The target is a bacterial glutaredoxin.

Target sequence: MASVIIYTTNSCPYCKAAKNLLHSKGIPYQEINVEEDQTKRKWLTQVTGQRTVPQIFINDKSIGGFQELSELDQEGKLDGMLV

Starting antibody Fv, numbered sequentially along each chain: VH: QVQLLESGAELARPGASVKLSCKASGYTFTDYAMQWVRQRPGQGLEWIGAIIPENGKTRYSQKFKGKATLTADTSSSTASMQLSSLASEDSAVYYCARFRGKDHYWGQGTSVTVSS VL: DIQMTQSPSSLSASLGGKVTITCKANQDVYLLVAWYQHKPGKGPRLLIYYADNLGSGISSRFSGSGSGRDYSFSISNLEPEDAATYYCLQRKNGLGTFGGGTKLEIK

Computed backbone of the complex, before any changes:
Amino acid sequence: MASVIIYTTNSCPYCKAAKNLLHSKGIPYQEINVEEDQTKRKWLTQVTGQRTVPQIFINDKSIGGFQELSELDQEGKLDGMLV
Amino acid sequence: QVQLLESGAELARPGASVKLSCKASGYTFTDYAMQWVRQRPGQGLEWIGAIIPENGKTRYSQKFKGKATLTADTSSSTASMQLSSLASEDSAVYYCARFRGKDHYWGQGTSVTVSS
Amino acid sequence: DIQMTQSPSSLSASLGGKVTITCKANQDVYLLVAWYQHKPGKGPRLLIYYADNLGSGISSRFSGSGSGRDYSFSISNLEPEDAATYYCLQRKNGLGTFGGGTKLEIK
């Protein structure tokens, strides 16, 4: 079973969209809210090169945000993660 | 490095069919959908459809349903498009392409000319 | 299919100037919009992806913005090599739609 971590903040429409997509596919995930965690936000920027949320990791690999997740889904790449 | 090498130019008569191919290299063929796009002379770009090589699933622009048929051969890393019932309006340059995130790659284009 | 209405269809501008091109979708496309440059004899070149991200090796003179149904693309400090036709592309639901294109001429 794949390991999925999503980093979010409050009031984040694309965070909600990403979680809804993962839920609709039956993919379990860990959510880490970084709204008040400046150290984690700096770490995210360093490892991803991006300052935005959501930031999604699958098996410890950064895949990006909602748009990247949506493209993977539309190309059939999320379906194999249910096992 | 990623390369998409398309088949050579086609001359066809109205009512005929042609099959265009796009051979992929430099990446795992089954990891990405293959897109097809055309440009008629003096016109803009038109998206035709896409195929997911791993499972053969296709999507088409409504305009090209019944006109284009997309297939993929994973053993040769080749995507193909058959165009049927050709008319003069189908004369165009046809591209294969791979669209994901910041990494978009295009073939060199295949010219199809339909004339009596 | 989702429709993309691109405006204007052509425009002419001076070196060093700025131009803005728009695309309007007939439904929300969730930032799944790319902008392309296309010159005669060359393949299309990705400039902007996901509405506002620069493609690899693309000058910051190019920019994009927008959300929902409304998207904009701009070129600042125009150079002679910017003469080209520009297209938006939406990619929602694994489908695609190009805008009608904008032919940019540099005076």
């Amino acid at each position: 079973m794949a390991s999925v971590i999503i980093y979010t903040t409050n009031s984040c429409p694309y965070c909600k969209a990403a979680k809804n997509l993962l839920h609709s596919k039956g993919i379990p995930y860990q959510e880490i809210n970084v709204e008040e965690d400046q150290t984690k936000r700096k770490w995210l920027t360093q490892v991803t090169g991006q300052r935005t949320v959501p930031q999604i990791f699958i098996n410890d690999k950064s895949i990006g945000g909602f748009q990247e997740l949506s493209e993977l889904d539309q190309e059939g790449k999320l379906d194999g993660m249910l096992v | 490095q990623v390369q998409l090498l398309e088949s050579g130019a086609e001359l066809a008569r109205p009512g005929a069919s042609v099959k265009l191919s796009c051979k992929a290299s430099g990446y795992t063929f089954t990891d990405y959908a293959m897109q097809w796009v055309r440009q008629r002379p003096g016109q803009g770009l038109e998206w035709i459809g896409a195929i997911i090589p791993e499972n053969g699933k296709t999507r088409y622009s409504q305009k090209f349903k019944g006109k284009a048929t997309l297939t993929a051969d994973t053993s040769s890393s080749t995507a193909s498009m058959q165009l049927s019932s050709l008319a003069s309006e189908d004369s165009a340059v046809y591209y294969c392409a791979r669209f994901r995130g910041k990494d978009h790659y295009w073939g060199q284009g295949t010219s199809v000319t339909v004339s009596s | 299919d989702i429709q993309m209405t691109q405006s204007p269809s052509s425009l002419s501008a001076s070196l060093g100037g700025k131009v803005t091109i728009t695309c309007k979708a007939n439904q929300d496309v969730y930032l799944l919009v790319a902008w392309y440059q296309h010159k005669p004899g060359k393949g299309p070149r990705l400039l902007i992806y996901y509405a506002d991200n620069l493609g690899s090796g693309i000058s910051s003179r190019f920019s994009g913005s927008g959300s929902g149904r409304d998207y904009s693309f701009s070129i600042s400090n125009l150079e002679p090599e910017d003469a080209a036709t520009y297209y938006c592309l939406q990619r929602k639901n694994g489908l695609g739609t190009f805008g009608g294109g904008t032919k940019l001429e540099i005076k």

All structures and binding outcomes here are computational estimates, and none has been measured.

Candidate 1, heavy-chain R100F, is predicted to weaken binding greatly relative to the starting design, which serves as the first template. In CDR-H3, R100 forms a salt bridge with target E75. Phenylalanine cannot pair with that charge, and the variant has no reliable modelled pose, suggesting that this template depends on the arginine.

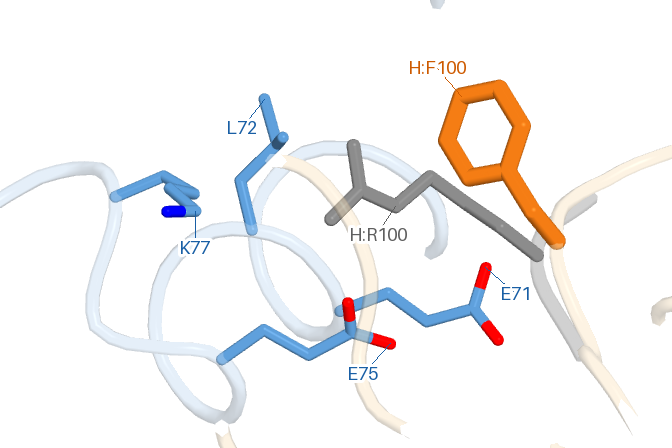
Heavy-chain R100F overlaid on the template's pose, with the old side chain gray, the new one orange and target E71, L72, E75 and K77 blue. Only one of the repeated predictions is pictured each time, with dashes for its possible hydrogen bonds; the description keeps to bonds found in a majority of the models.

Candidate 2, heavy-chain E54G+R59K+R100K, comes out far behind in the prediction. In the template, CDR-H2 residue E54 pairs with target K77, R59 hydrogen-bonds to target Q74, and R100 pairs with target E75. The lysines preserve charge but change reach and bonding geometry, while glycine removes an acid. With no dependable pose, the loss cannot be assigned to one mutation.

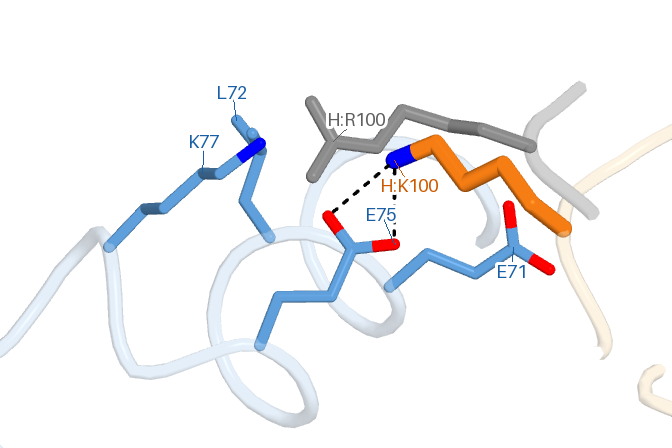
Heavy-chain R100K beside target E71, L72, E75 and K77.

Candidate 3, light-chain G94R, is expected to enhance affinity and becomes the template. The CDR-L3 glycine only grazes target Q74, whereas arginine is long enough to lie against both D73 and Q74. The antibody also shifts: heavy-chain D31 and light-chain D28 gain salt bridges to target K77 and K16, respectively, while heavy-chain R59 loses its bonds to Q74. The benefit may therefore come partly from the new placement.

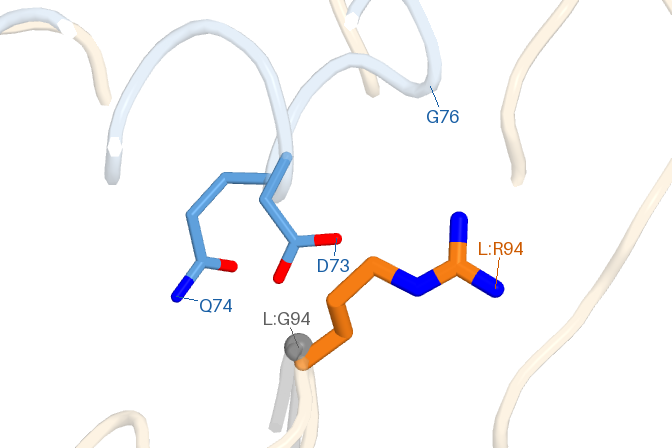
Light-chain G94R near target D73, Q74 and G76, with the old binder overlaid on the new pose.

Candidate 4 joins heavy-chain I52Y+R100P with light-chain D52V and is expected to reduce affinity sharply. In the template, I52 rests on target E75, R100 now pairs with both target E71 and E75, and D52 hydrogen-bonds to target Y14. Proline and valine cannot supply those polar interactions, and tyrosine adds bulk. Any of these could matter, but the variant cannot be placed with confidence.

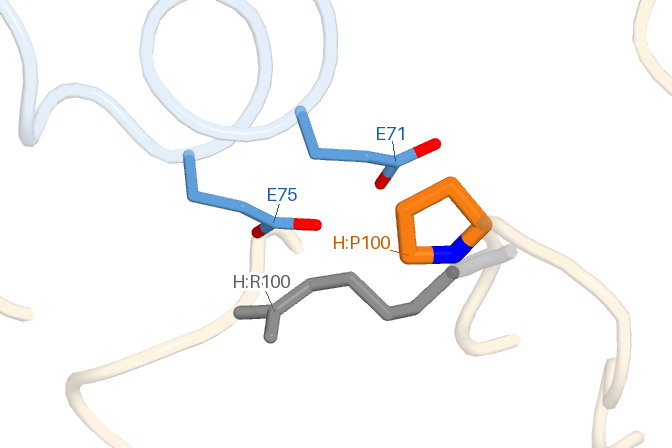
Heavy-chain R100P overlaid on the template's pose beside target E71 and E75.

With heavy-chain G101R, candidate 5 comes out ahead in the prediction and is carried forward. Glycine offers a backbone hydrogen bond to target E71. Arginine lies along target E68 and E71 and forms a salt bridge with E68. A long, positive side chain plausibly suits this acidic helix well enough to outweigh a lost hydrogen bond between light-chain N53 and target Y14.

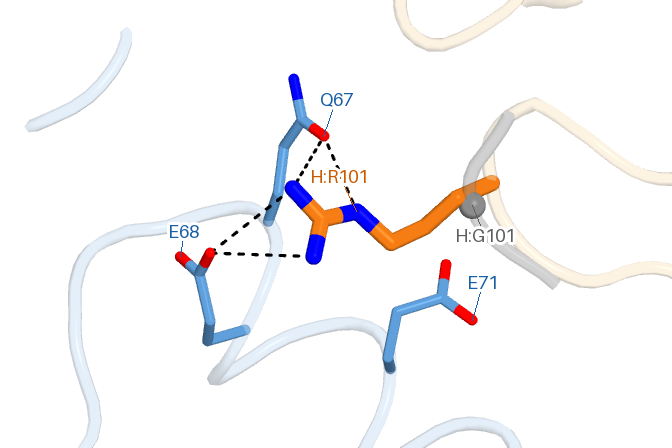
Heavy-chain G101R with target Q67, E68 and E71.

Candidate 6, heavy-chain F99G+R101K with light-chain R91N, is predicted to weaken binding substantially. Lysine retains the salt bridge to target E68, but the shorter N91 loses the hydrogen bonds that R91 makes to target Q74. F99 has little target contact, though replacing it with glycine could loosen CDR-H3. The separate effects remain unresolved.

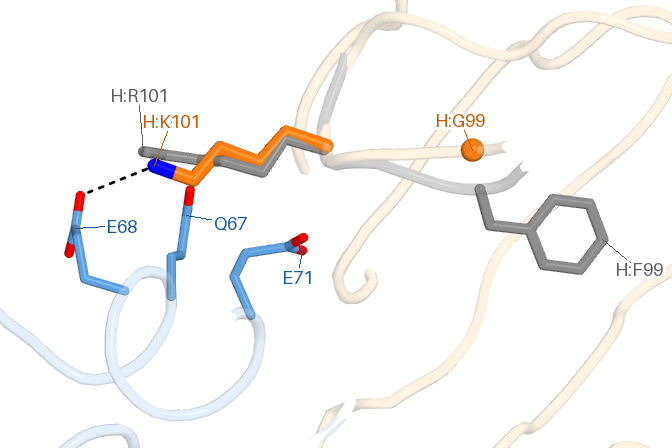
Heavy-chain F99G+R101K near target Q67, E68 and E71.

Candidate 7 combines heavy-chain R100G with light-chain Y30F+L31R and falls far behind in the prediction. Glycine gives up the packing and salt bridges with target E71 and E75. In CDR-L1, F30 lacks tyrosine's hydrogen bond to target N20 and settles toward P13, Y14 and F66. R31 keeps leucine's contact with target Y14 but not P13. Stripping the side chain from position 100 is a plausible cost, though it is not tested alone.

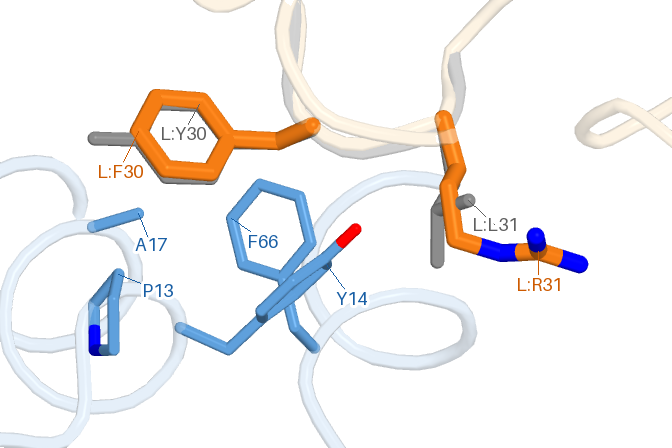
Light-chain Y30F+L31R near target P13, Y14, A17 and F66, with the old binder overlaid on the new pose.

For candidate 8, light-chain L32T+Y50F+R94K, a large drop in affinity is expected. In the template, L32 touches target F66, and R94 lies against target D73 and Q74. Y50 in CDR-L2 covers target F66, Q67, S70 and E71, hydrogen-bonding to the last two. Losing its hydroxyl could hurt, as could shortening the other two side chains, but no trustworthy pose emerges to distinguish these explanations.

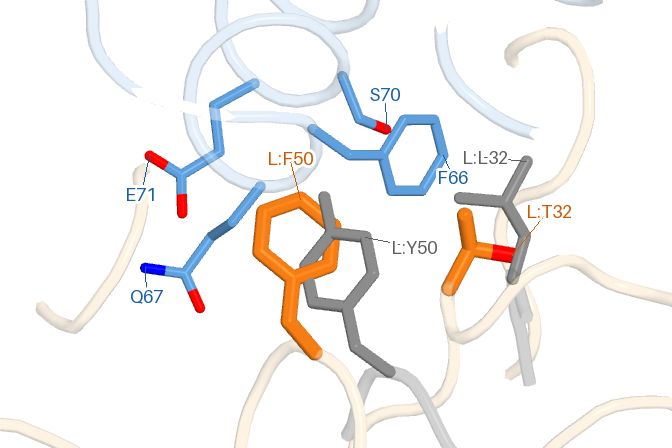
Light-chain L32T+Y50F beside target F66, Q67, S70 and E71.

Candidate 9, the light-chain reversion R94G, is predicted to weaken binding greatly. Packing against target D73 and Q74 dwindles, and light-chain D28 loses its salt bridge to target K16. Heavy-chain R59 gains one with D73 but also approaches the positive target K25. R94 thus appears to support contacts well beyond its own.

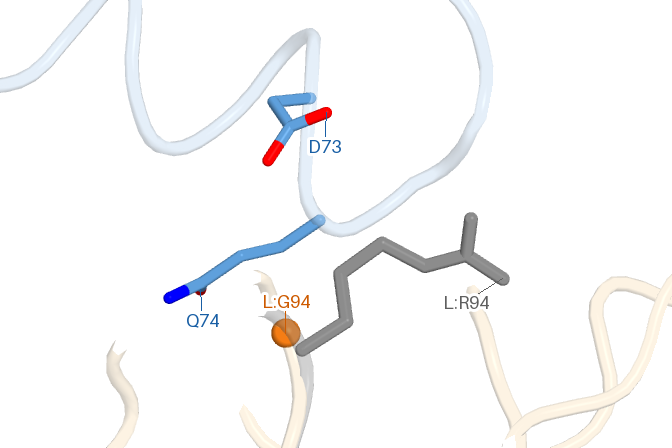
Light-chain R94G with target D73 and Q74.

Candidate 10, heavy-chain Y32W, comes out far behind in the prediction. Tyrosine in CDR-H1 scarcely reaches target E75, while tryptophan presses against it. However, heavy-chain R100 loses its salt bridges to both target E71 and E75. The larger ring seems to gain its contact at a neighbour's expense.

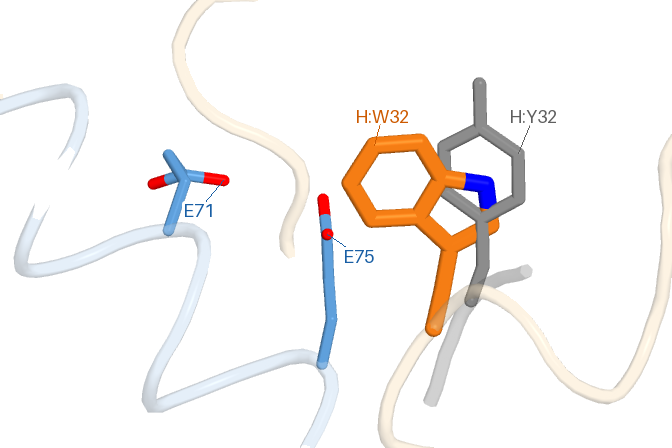
Heavy-chain Y32W beside target E71 and E75.

Light-chain R94Y, candidate 11, is expected to reduce affinity severely. An aromatic ring replaces the flexible, positive side chain lying on target D73 and Q74, and no convincing pose results. Since glycine also fares poorly, the site probably favors arginine's shape or charge, which bulk alone cannot replace.

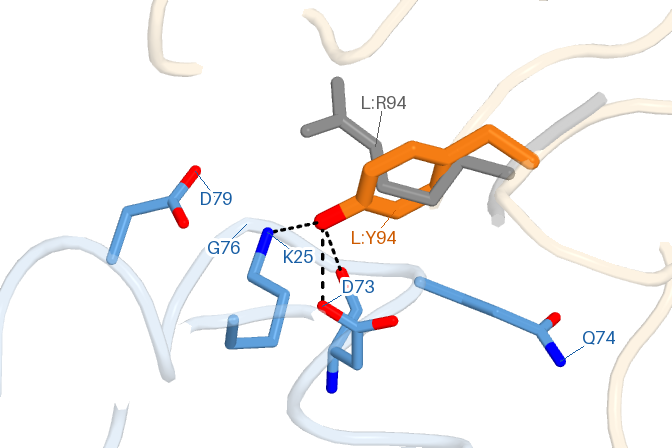
Light-chain R94Y among target K25, D73, Q74, G76 and D79.

Candidate 12, light-chain N93D, leaves predicted binding about the same, so the template stays. Both asparagine and aspartate merely brush target S24. With so little contact, the added charge apparently has little to act on.

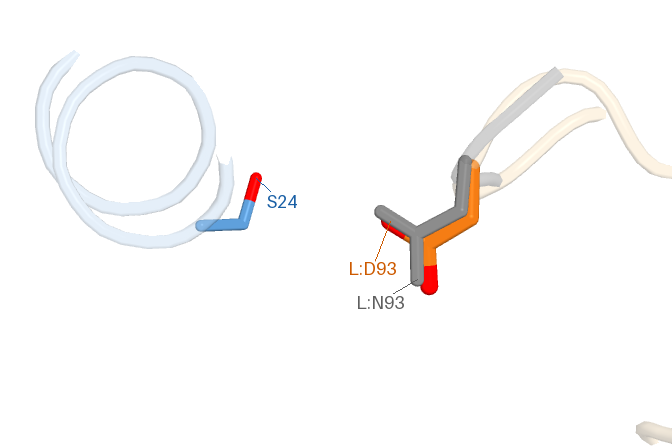
Light-chain N93D next to target S24.

Candidate 13, heavy-chain Y32H+R100F with light-chain N53S, is predicted to strengthen binding and becomes the template. Where tyrosine hardly meets target E75, H32 packs against it and forms a hydrogen bond. F100 gives up arginine's salt bridges but still lies against target E71 and E75. S53 turns a marginal contact with target Q67 into a hydrogen bond, and heavy-chain R101 gains a backbone bond to E71.

R100F alone is heavily penalized in candidate 1, so context evidently matters. Histidine may take over as a polar partner for E75, and the arginines added since then may steady the pose. None of the three mutations can be credited individually.

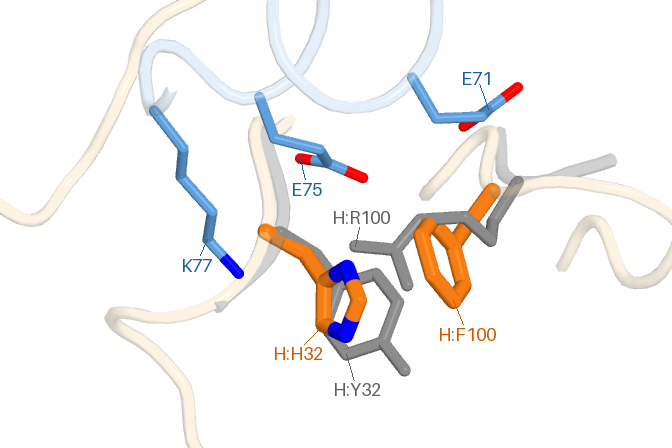
Heavy-chain Y32H+R100F with target E71, E75 and K77.

Candidate 14 applies light-chain R94G to this template and comes out behind in the prediction. Packing on target D73 and Q74 shrinks to a faint touch on Q74, and the antibody shifts. Light-chain D28 and Y30 lose their bonds to target K16 and N20, respectively. Despite new heavy-chain contacts, the result again suggests that R94 helps position the light chain.

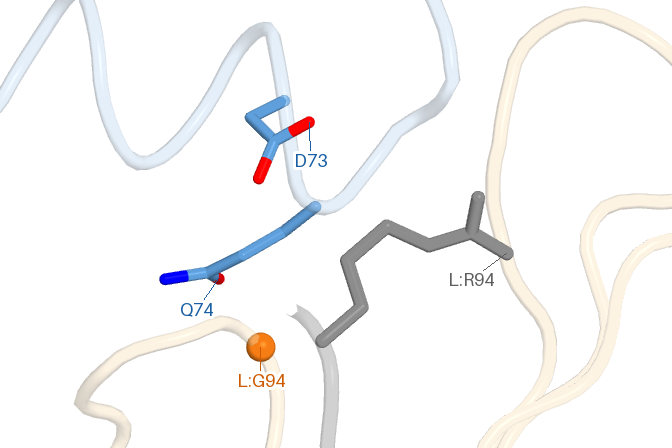
Light-chain R94G beside target D73 and Q74.

Candidate 15, heavy-chain D31N, is expected to reduce affinity. Both residues hydrogen-bond to target K77 through the backbone, so the direct contact does not explain the result. Removing a negative charge near that lysine may matter. Elsewhere, heavy-chain I52 loses contact with target G76, and light-chain D28 loses its salt bridge to target K16.

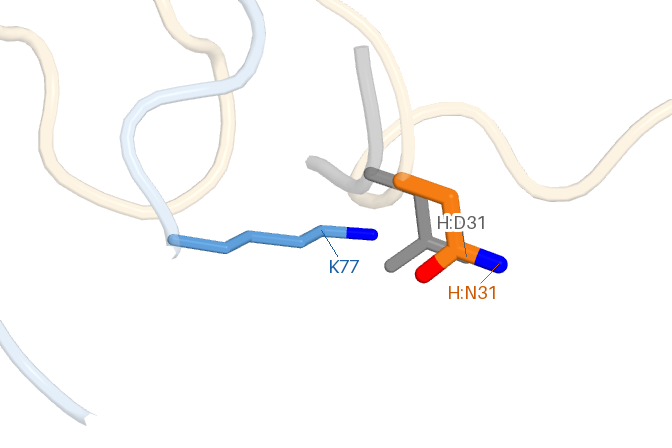
Heavy-chain D31N next to target K77.

In candidate 16, light-chain Y30R is predicted to weaken binding. Tyrosine spreads across target K16, A17 and N20 and hydrogen-bonds to N20. Arginine keeps only the N20 packing and bonds to target S24 instead. Light-chain R94 gains a salt bridge to target D79 but nears target K25, while light-chain D28 loses its pairing with K16. A neutral ring probably suits the surface beside K16 better than another positive charge.

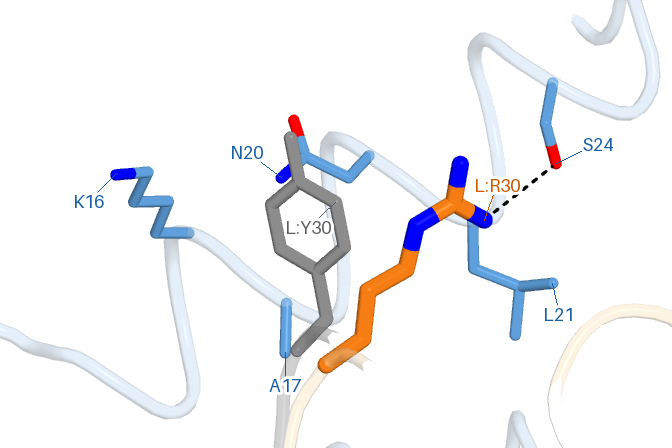
Light-chain Y30R near target K16, A17, N20, L21 and S24.

The best design overall is candidate 13, which comes out far ahead of the start in the prediction and has a confidently modelled interface. It carries heavy-chain Y32H+R100F+G101R and light-chain N53S+G94R.

Final sequence: VH: QVQLLESGAELARPGASVKLSCKASGYTFTDHAMQWVRQRPGQGLEWIGAIIPENGKTRYSQKFKGKATLTADTSSSTASMQLSSLASEDSAVYYCARFFRKDHYWGQGTSVTVSS VL: DIQMTQSPSSLSASLGGKVTITCKANQDVYLLVAWYQHKPGKGPRLLIYYADSLGSGISSRFSGSGSGRDYSFSISNLEPEDAATYYCLQRKNRLGTFGGGTKLEIK

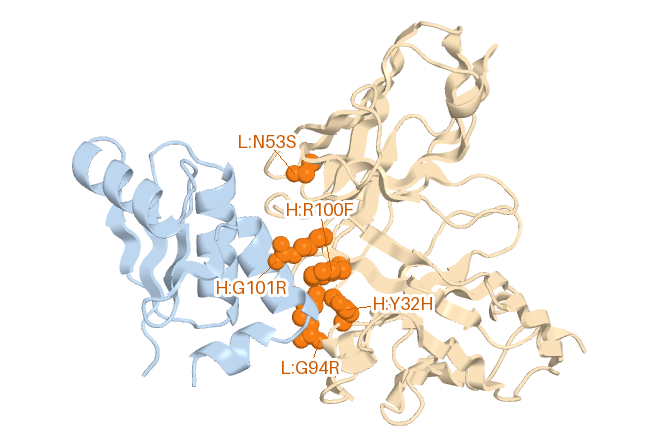
The whole final complex, with the target pale blue, the binder pale orange and side chains that differ from the start as orange spheres.

The predictions favor a binder that covers the target helix from F66 to E75 with both packing and polar contacts. The clearest gains come from arginines at light-chain 94, against target D73 and Q74, and heavy-chain 101, against target E71. The latter's salt bridge to E68 appears when it is introduced but is not evident in the final model. Around target E75, heavy-chain H32 and F100 are favored in combination with light-chain S53, which bonds to target Q67.

On the flanks, the predictions prefer aspartate at heavy-chain 31 near target K77 and tyrosine at light-chain 30 across target K16, A17 and N20. Light-chain D28 supplies a salt bridge, L31 and L32 hydrophobic packing, and Y50, D52 and R91 hydrogen bonds, although none is tested alone. The changes to avoid, on these predictions, are glycine or tyrosine at light-chain 94, arginine at light-chain 30, tryptophan at heavy-chain 32 alongside R100, and removal of heavy-chain R100 without other support around target E71 and E75.